Q: The target is a flavin reductase-like, FMN-binding protein from Hyphomicrobiales.

Target sequence: MPDPIEFKLAEFKLAMRRLAAGVSIVTTIDGEKPHGFAATSVTSVSADPSPLLLVCVNKSVSCHDLMLASGRFCVNVLSEADVETARLFSSSEDRHRRFDLCRWETLSTGAPALTGALASFDCRIHRAVEVQTHTVLFGEVVETRLINDDLHPLVYIDGRFDGLRCSTSAGATS

Starting minibinder: NEREIRLGRLILRHLKTLLEQLKEMTSDEEAIKEYEELLKEYEENFEKFEETGDEELFAKMMKDYRRMQKIFEKYFTLFRQ

A model of the two together, with the target as the first chain:
Amino acid sequence: MPDPIEFKLAEFKLAMRRLAAGVSIVTTIDGEKPHGFAATSVTSVSADPSPLLLVCVNKSVSCHDLMLASGRFCVNVLSEADVETARLFSSSEDRHRRFDLCRWETLSTGAPALTGALASFDCRIHRAVEVQTHTVLFGEVVETRLINDDLHPLVYIDGRFDGLRCSTSAGATS
Amino acid sequence: NEREIRLGRLILRHLKTLLEQLKEMTSDEEAIKEYEELLKEYEENFEKFEETGDEELFAKMMKDYRRMQKIFEKYFTLFRQ
């Protein structure tokens, strides 16, 4: 008999990978040094009395403790054009180059905002809740930017990056 | 059983997808080669498992699967959860 726990965990992980998710870069800053990671767990919570979102952060992410200490983060929603940025922030290789290859600015909190993103949500941490291997970070959104209107979002599914399949064959008709 | 055969097949398909992504995420030829060797072993054991139902073959498949996941996670950290 296979280990029942291992079997169920394998099923769970495969099933979760079928839940298509938008890809974001979540950033923070430590004095002058920027930090960030790729995330698929960003979710809207509520808009009243103030806009809230959450992100689930694995405690093993290198900037986890720093992010909690700084109390700020920016969520940068990626398009298909950002796939190389997503790969860079998703790889253990070349972490030192993560912020060198794209243009970044700052909003209210000082956390890096990607100038080519679909949207950015600049946040102060409202609440943090540790659950097993992760911390759920609730962010009060203090500034929102709508940036790139060419809405071709980067999607994570089945362990890979992909995009939406639209009815147009070119996808970039003007 | 049928549920184990189905899971084994789904994992095999998934592992083939991950190999294509691994090649896009890194140029580490040794890691890619190790992954390819494990995938070949997994597929051979799966074929035998389908025929025999031998739980030791399924356990071997799951060991190879865990190793391939660890190789992939090194180059694609989003995959860790």

A: All structures and changes in binding discussed here come from computation, not measurement.

Q: Round one changes binder Arg3 to Glu and Thr17 to Ile. Arg3 touches target Phe7 and pairs with its Glu11, while Thr17 meets target Arg160. What happens?

A: Predicted binding is essentially unchanged, so the starting design remains the current lead. Both new side chains only graze the target, suggesting that the lost salt bridge is dispensable.

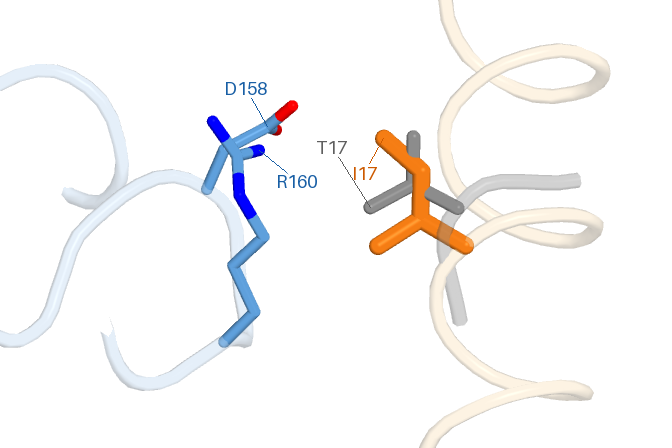
Thr17 to Ile near target Asp158 and Arg160, with the old side chain gray, the new one orange and target residues blue. Throughout, dashed lines are the polar contacts of just the one model drawn; the discussion ignores those that don't recur across predictions.

Q: What about binder Gln21 to Glu, Met62 to Phe and Thr77 to Ser? On the target, the first touches Arg160, the second Glu6, and the third Ser90 and Ser92.

A: This ranks better and becomes the current lead. Glu21 adds a salt bridge to target Arg87, Phe62 spreads across target Pro2, Glu6 and Ala10, and Ser77 keeps the hydrogen bonds to target Ser90. Charge pairing and broader packing may both help.

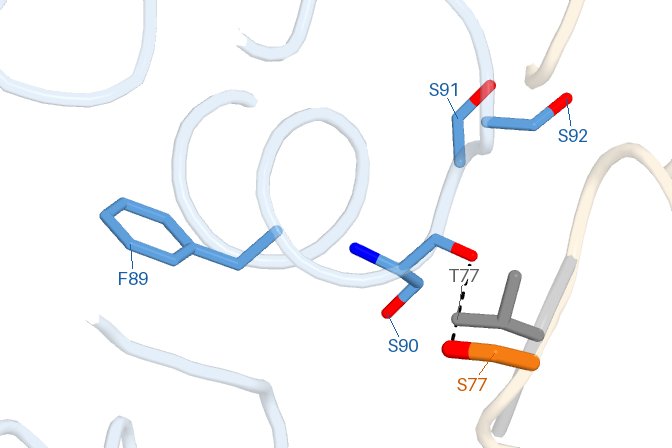
Thr77 to Ser beside target Phe89, Ser90, Ser91 and Ser92.

Q: Next come binder Thr17 to Arg, Glu21 to Gln and Phe72 to Ala. The first two touch target Arg160, Glu21 has its salt bridge, and Phe72 grazes target Gly159.

A: They are predicted to be tolerated, but are not kept. Gln21 loses the bridge and Ala72 has no lasting contact. Arg17 pairs with target Asp158, perhaps compensating, though it sits near the target's like-charged Arg160.

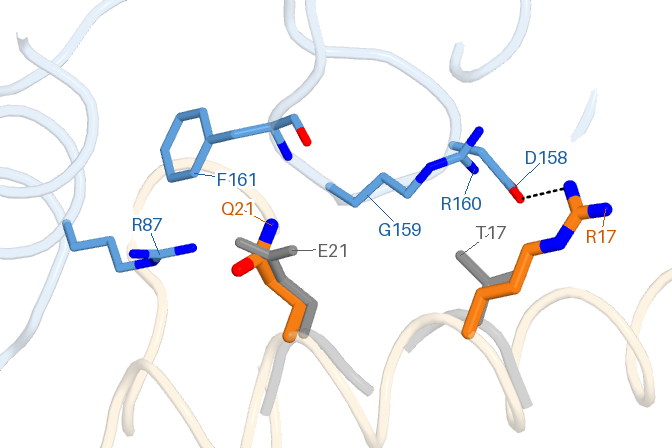
Glu21 to Gln and Thr17 to Arg near target Arg87, Asp158 and Arg160.

Q: And binder Arg3 to Trp with Lys74 to Gly? Arg3 contacts target Phe7 and Glu11, and Lys74 bonds through its backbone to target Ser92.

A: Predicted binding is reduced. Trp3 meets target Phe7 without the salt bridge, and Gly74 keeps only part of the backbone bonding. Since losing that bridge is tolerated in round one, tryptophan's bulk or glycine's flexibility seems the likelier cause.

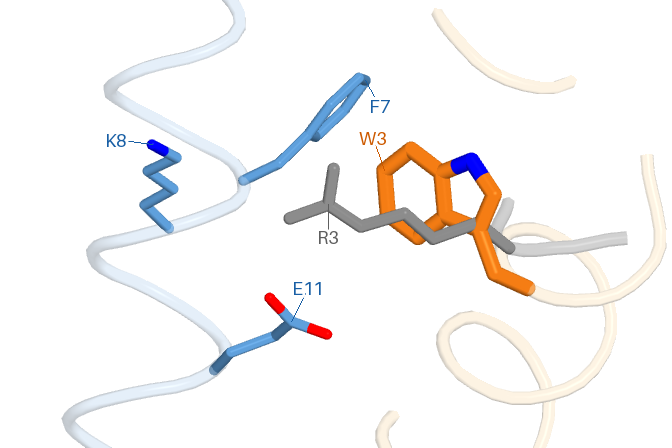
Arg3 to Trp beside target Phe7, Lys8 and Glu11.

Q: Round five changes binder Glu4 to Ala, His14 to Leu and Tyr75 to His. On the target, the first grazes Met1 and Phe7, the second touches Leu14 and hydrogen-bonds to Arg17 and Asp158, and the third meets Glu93.

A: It ranks about level, and the current lead stays. Binder Leu14 packs without histidine's hydrogen bonds, Ala4 skims target Phe7, and His75 gains a backbone bond to target Ser92. Gains and losses may cancel.

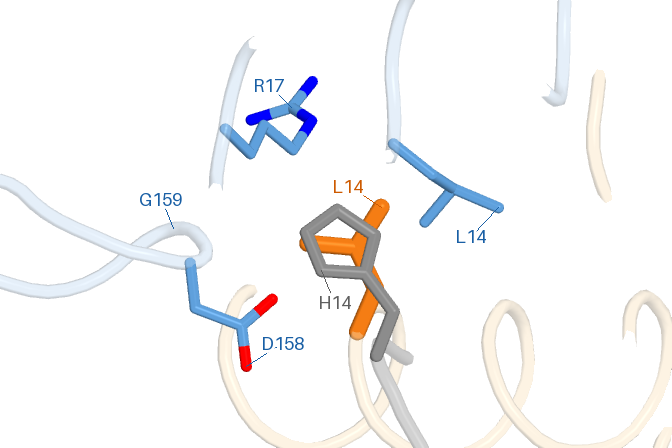
Binder His14 to Leu among target Leu14, Arg17, Asp158 and Gly159.

Q: How about binder Leu7 to Tyr, Phe62 to Leu and Phe72 to Ser? Leu7 rests on target Phe7, Phe62 covers target Pro2, Glu6 and Ala10, and Phe72 brushes target Gly159.

A: The set is predicted to diminish binding. Tyr7 adds contact with target Glu11, but Leu62 meets only target Phe7 and Ser72 has no stable partner. Giving up the ring at 62 may be the cost.

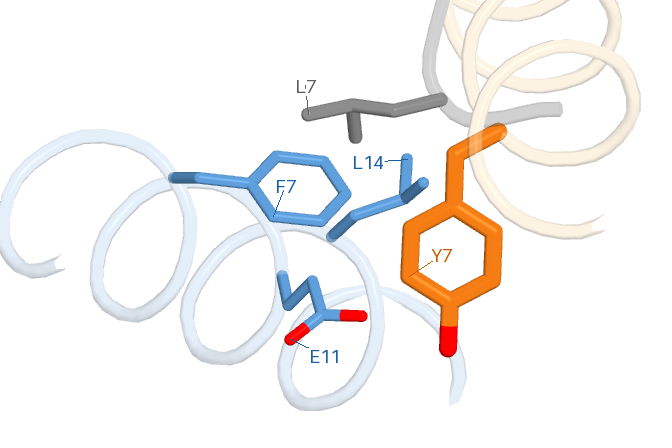
Binder Leu7 to Tyr near target Phe7, Glu11 and Leu14.

Q: What of binder Leu10 to Ala with Tyr75 to His? Leu10 hardly reaches target Leu14 and Arg18, while Tyr75 lies against target Glu93.

A: Predicted binding is improved, and both carry forward. His75 again bonds to the backbone of target Ser92. Ala10 stays marginal, but binder Leu7, Ile11 and His14 gain packing, so a smaller side chain may let their helix settle.

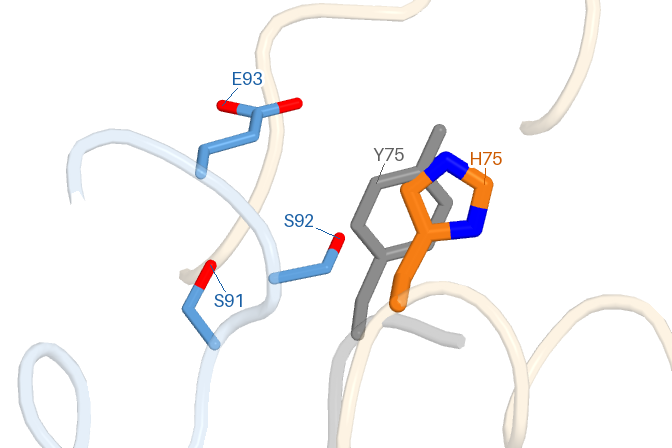
Tyr75 to His beside target Ser91, Ser92 and Glu93.

Q: Round eight brings binder Glu4 to Ala, Glu24 to His and Phe46 to Tyr. Glu4 touches target Phe7, Glu24 touches target Arg87 near its Glu84, and Phe46 has no consistent target contact.

A: These are predicted to be advantageous and join the current lead. Ala4 and His24 keep the same packing partners, and Tyr46 stays off the interface. Relieving repulsion from target Glu84 could help, though no substitution is isolated.

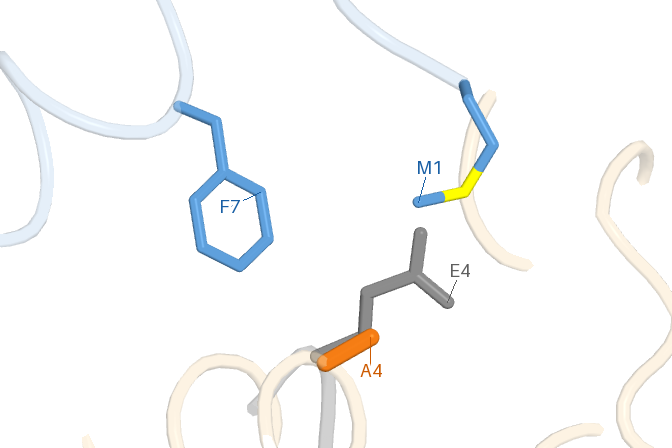
Glu4 to Ala near target Met1 and Phe7.

Q: And binder Glu21 to Leu, Ala59 to Tyr and Phe79 to Trp? On the target, the first contacts Arg87 and Arg160, the second grazes Met1, and the third lies against Arg17 and Gly159.

A: The design ranks far worse. Leu21 trades the salt bridge for contact with target Phe161, Tyr59 gains nothing, and Trp79 loses its hold. The larger ring may not fit.

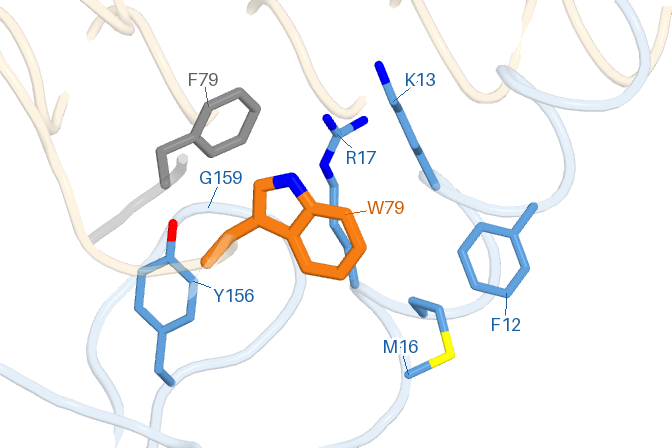
Phe79 to Trp with target residues including Arg17, Tyr156 and Gly159.

Q: What follows from binder Met25 to Ile and Glu55 to Gln? Met25 spans target Arg87, Ser90 and Ser91, and Glu55 touches target Met1.

A: Predicted binding is reduced. Gln55 keeps its contact. Ile25 retains a backbone bond to target Ser91 but stops packing against both serines, probably because it lacks methionine's reach.

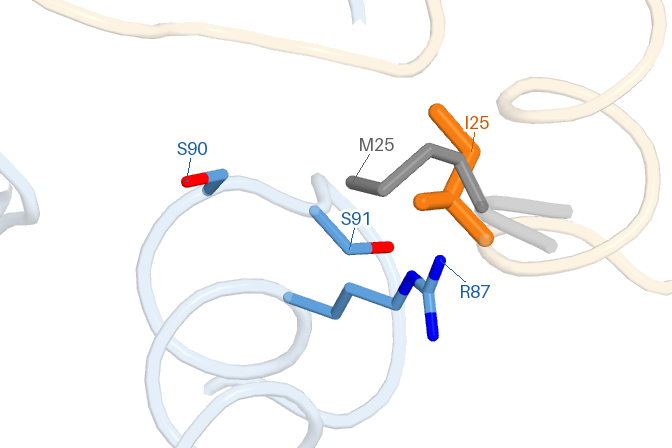
Met25 to Ile beside target Arg87, Ser90 and Ser91.

Q: Binder loop residues Thr26 and Ser27 both hydrogen-bond to target Glu93. How do Thr26 to Asn and Ser27 to His fare?

A: The pair is predicted to be damaging. Neither new residue holds a contact, suggesting that the small originals position this loop for bonding.

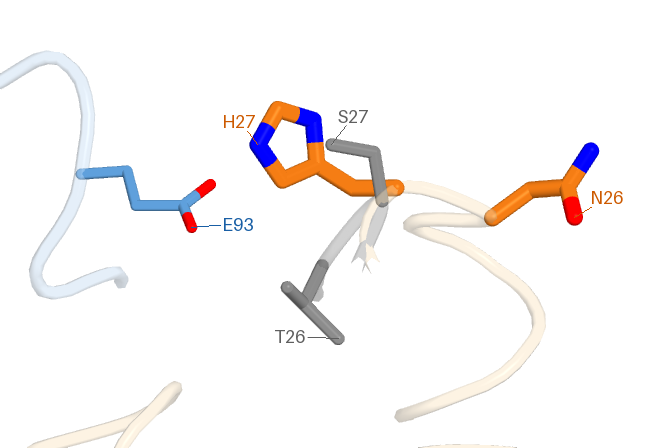
Thr26 to Asn and Ser27 to His near target Glu93.

Q: Round twelve changes binder Thr17 to Ile and Leu18 to His. Thr17 now hydrogen-bonds to target Asp158 and touches its Arg160, while Leu18 covers target Gly159.

A: Predicted binding is greatly reduced. Both new residues still touch that loop, but Ile17 lacks the bonding hydroxyl, and binder His14 loses target Asp158. Ile17 is tolerated in round one, on an earlier design, so suspicion leans toward His18.

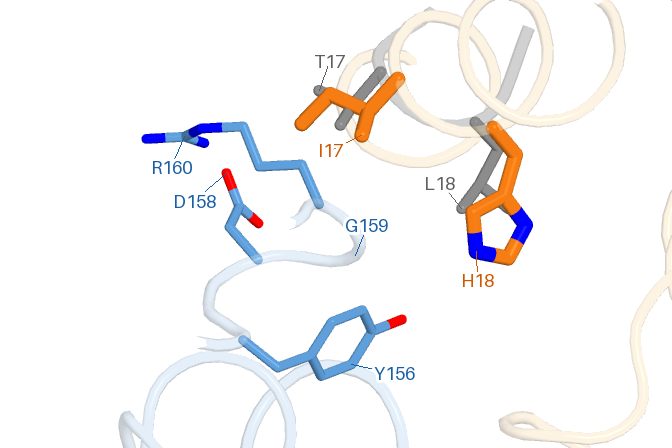
Thr17 to Ile and Leu18 to His near target Tyr156, Asp158, Gly159 and Arg160.

Q: Suppose Thr17 to Ile and Leu18 to His, facing that same loop, come with binder Met25 to Ile, where methionine spans target Arg87, Ser90 and Ser91?

A: That ranks worse than the current lead. Binder His14 again loses target Asp158, and Ile25 packs less widely. Binder Glu21 gains some packing, but the contacts do not clearly explain the milder drop.

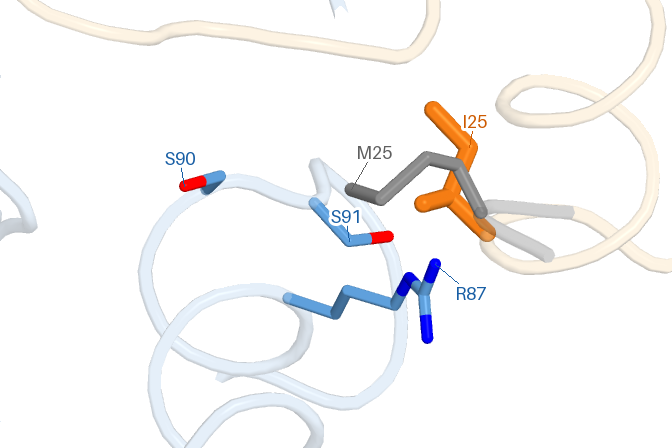
Met25 to Ile with target Arg87, Ser90 and Ser91.

Q: What about binder Ala10 to Leu, Phe58 to Glu and Gln69 to Tyr? Phe58 covers target Met1, Pro2 and Phe7. Ala10 skims target Leu14 and Arg18, and Gln69 skims target Arg17.

A: They are predicted to diminish binding sharply. Glu58 keeps only target Pro2, Leu10 stays marginal, and Tyr69 reaches target Lys13. Placing a charge on a hydrophobic patch is a likely cause.

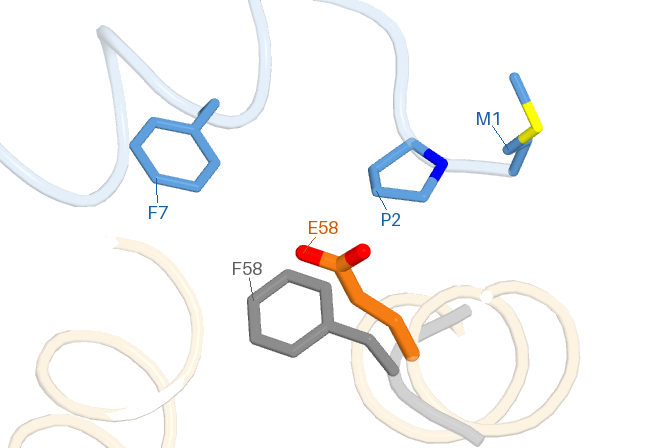
Phe58 to Glu beside target Met1, Pro2 and Phe7.

Q: And binder Leu18 to His, over target Gly159, with Glu50 to Val, which has no regular target contact?

A: This ranks far worse. Val50 stays off the interface, and His18 still touches the glycine, but binder His14 once more loses target Asp158. That recurrence suggests His18 disturbs the fit along this loop.

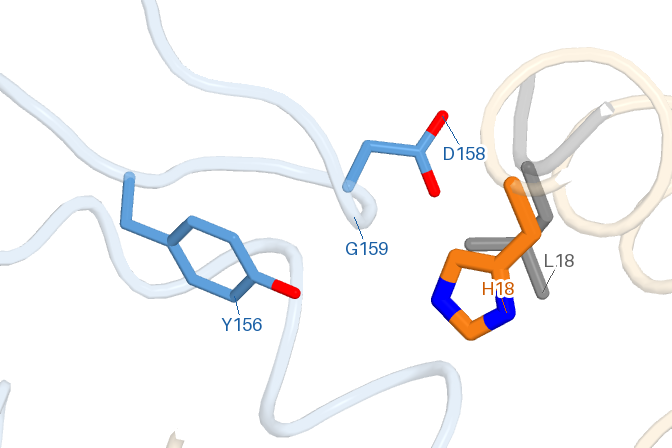
Leu18 to His near target Tyr156, Asp158 and Gly159.

Q: Next are binder Leu18 to Thr, Tyr65 to Leu and Arg66 to His. On the target, the first covers Gly159, the second brushes Ala10, Leu14 and Arg17, and the third forms a salt bridge with Glu6.

A: The combination is predicted to be very damaging. Thr18 keeps its contact, Leu65 has none, and His66 replaces the bridge with a hydrogen bond and packing. Position 18 may need a nonpolar side chain, though the other substitutions could share the blame.

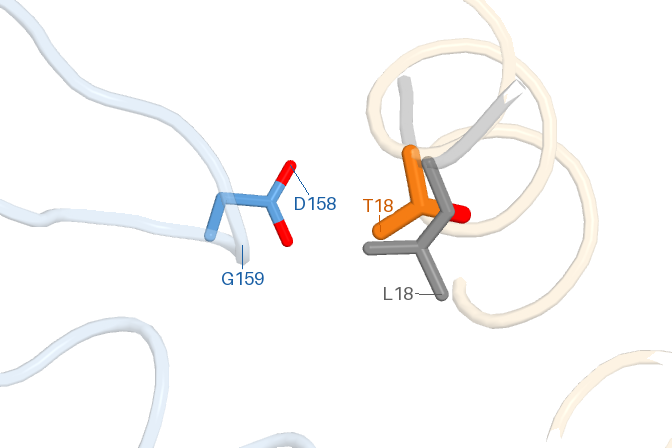
Leu18 to Thr beside target Asp158 and Gly159.

Q: How do binder Ala4 to Thr, His14 to Lys and Met25 to His fare? Ala4 touches target Phe7, His14 bonds to target Arg17 and Asp158, and Met25 spans target Arg87, Ser90 and Ser91.

A: Predicted binding is much reduced. Thr4 keeps its contact, while His25 loses packing against the serines. Lys14 forms a salt bridge with target Asp158 but sits near target Arg17, where repulsion may outweigh the gain.

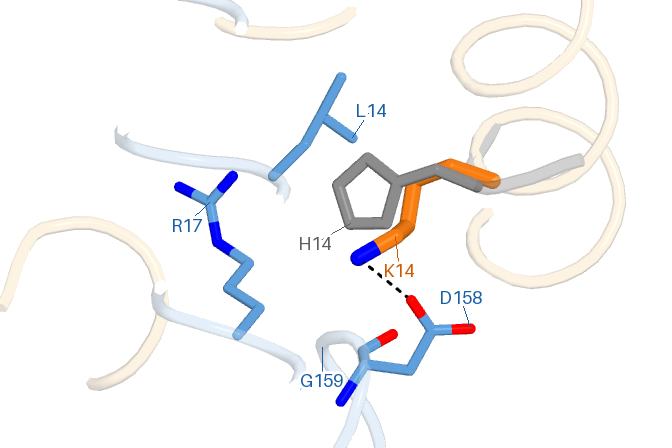
Binder His14 to Lys among target Leu14, Arg17, Asp158 and Gly159.

Q: Which design comes out best overall?

A: The one from round eight, which ranks far better than the start and has a confidently predicted interface. It carries Glu4 to Ala, Leu10 to Ala, Gln21 to Glu, Glu24 to His, Phe46 to Tyr, Met62 to Phe, Tyr75 to His and Thr77 to Ser.

Its sequence: NERAIRLGRAILRHLKTLLEELKHMTSDEEAIKEYEELLKEYEENYEKFEETGDEELFAKMFKDYRRMQKIFEKHFSLFRQ

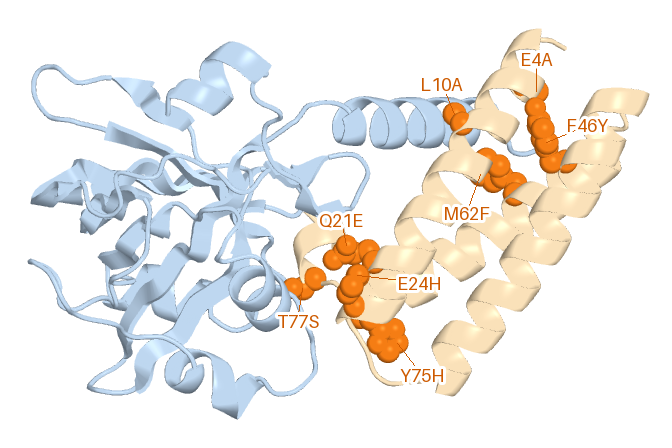
The final complex, with the target pale blue, the binder pale orange and side chains that differ from the start as orange spheres.

Q: So what does this target want from a binder?

A: The predictions favor hydrophobic cover for the target's N-terminal region, from binder Leu7, Ile11, Phe58 and Phe62, with a small residue at 10. Along the target loop holding Asp158 and Gly159, they favor hydrogen bonds from binder His14 and Thr17 beside a nonpolar Leu18.

Around target Arg87 to Glu93, they favor the binder's acidic Glu21, no negative charge at 24, a long, flexible Met25, and small polar Thr26, Ser27 and Ser77. Binder Phe76 and Leu78 rest against target Tyr156 and Phe161, but are never varied.

Because the substitutions come in groups, these preferences are inferences. On the binder, the predictions argue against lysine at 14, polar residues at 18, isoleucine or histidine at 25, a negative charge at 58 and tryptophan at 79.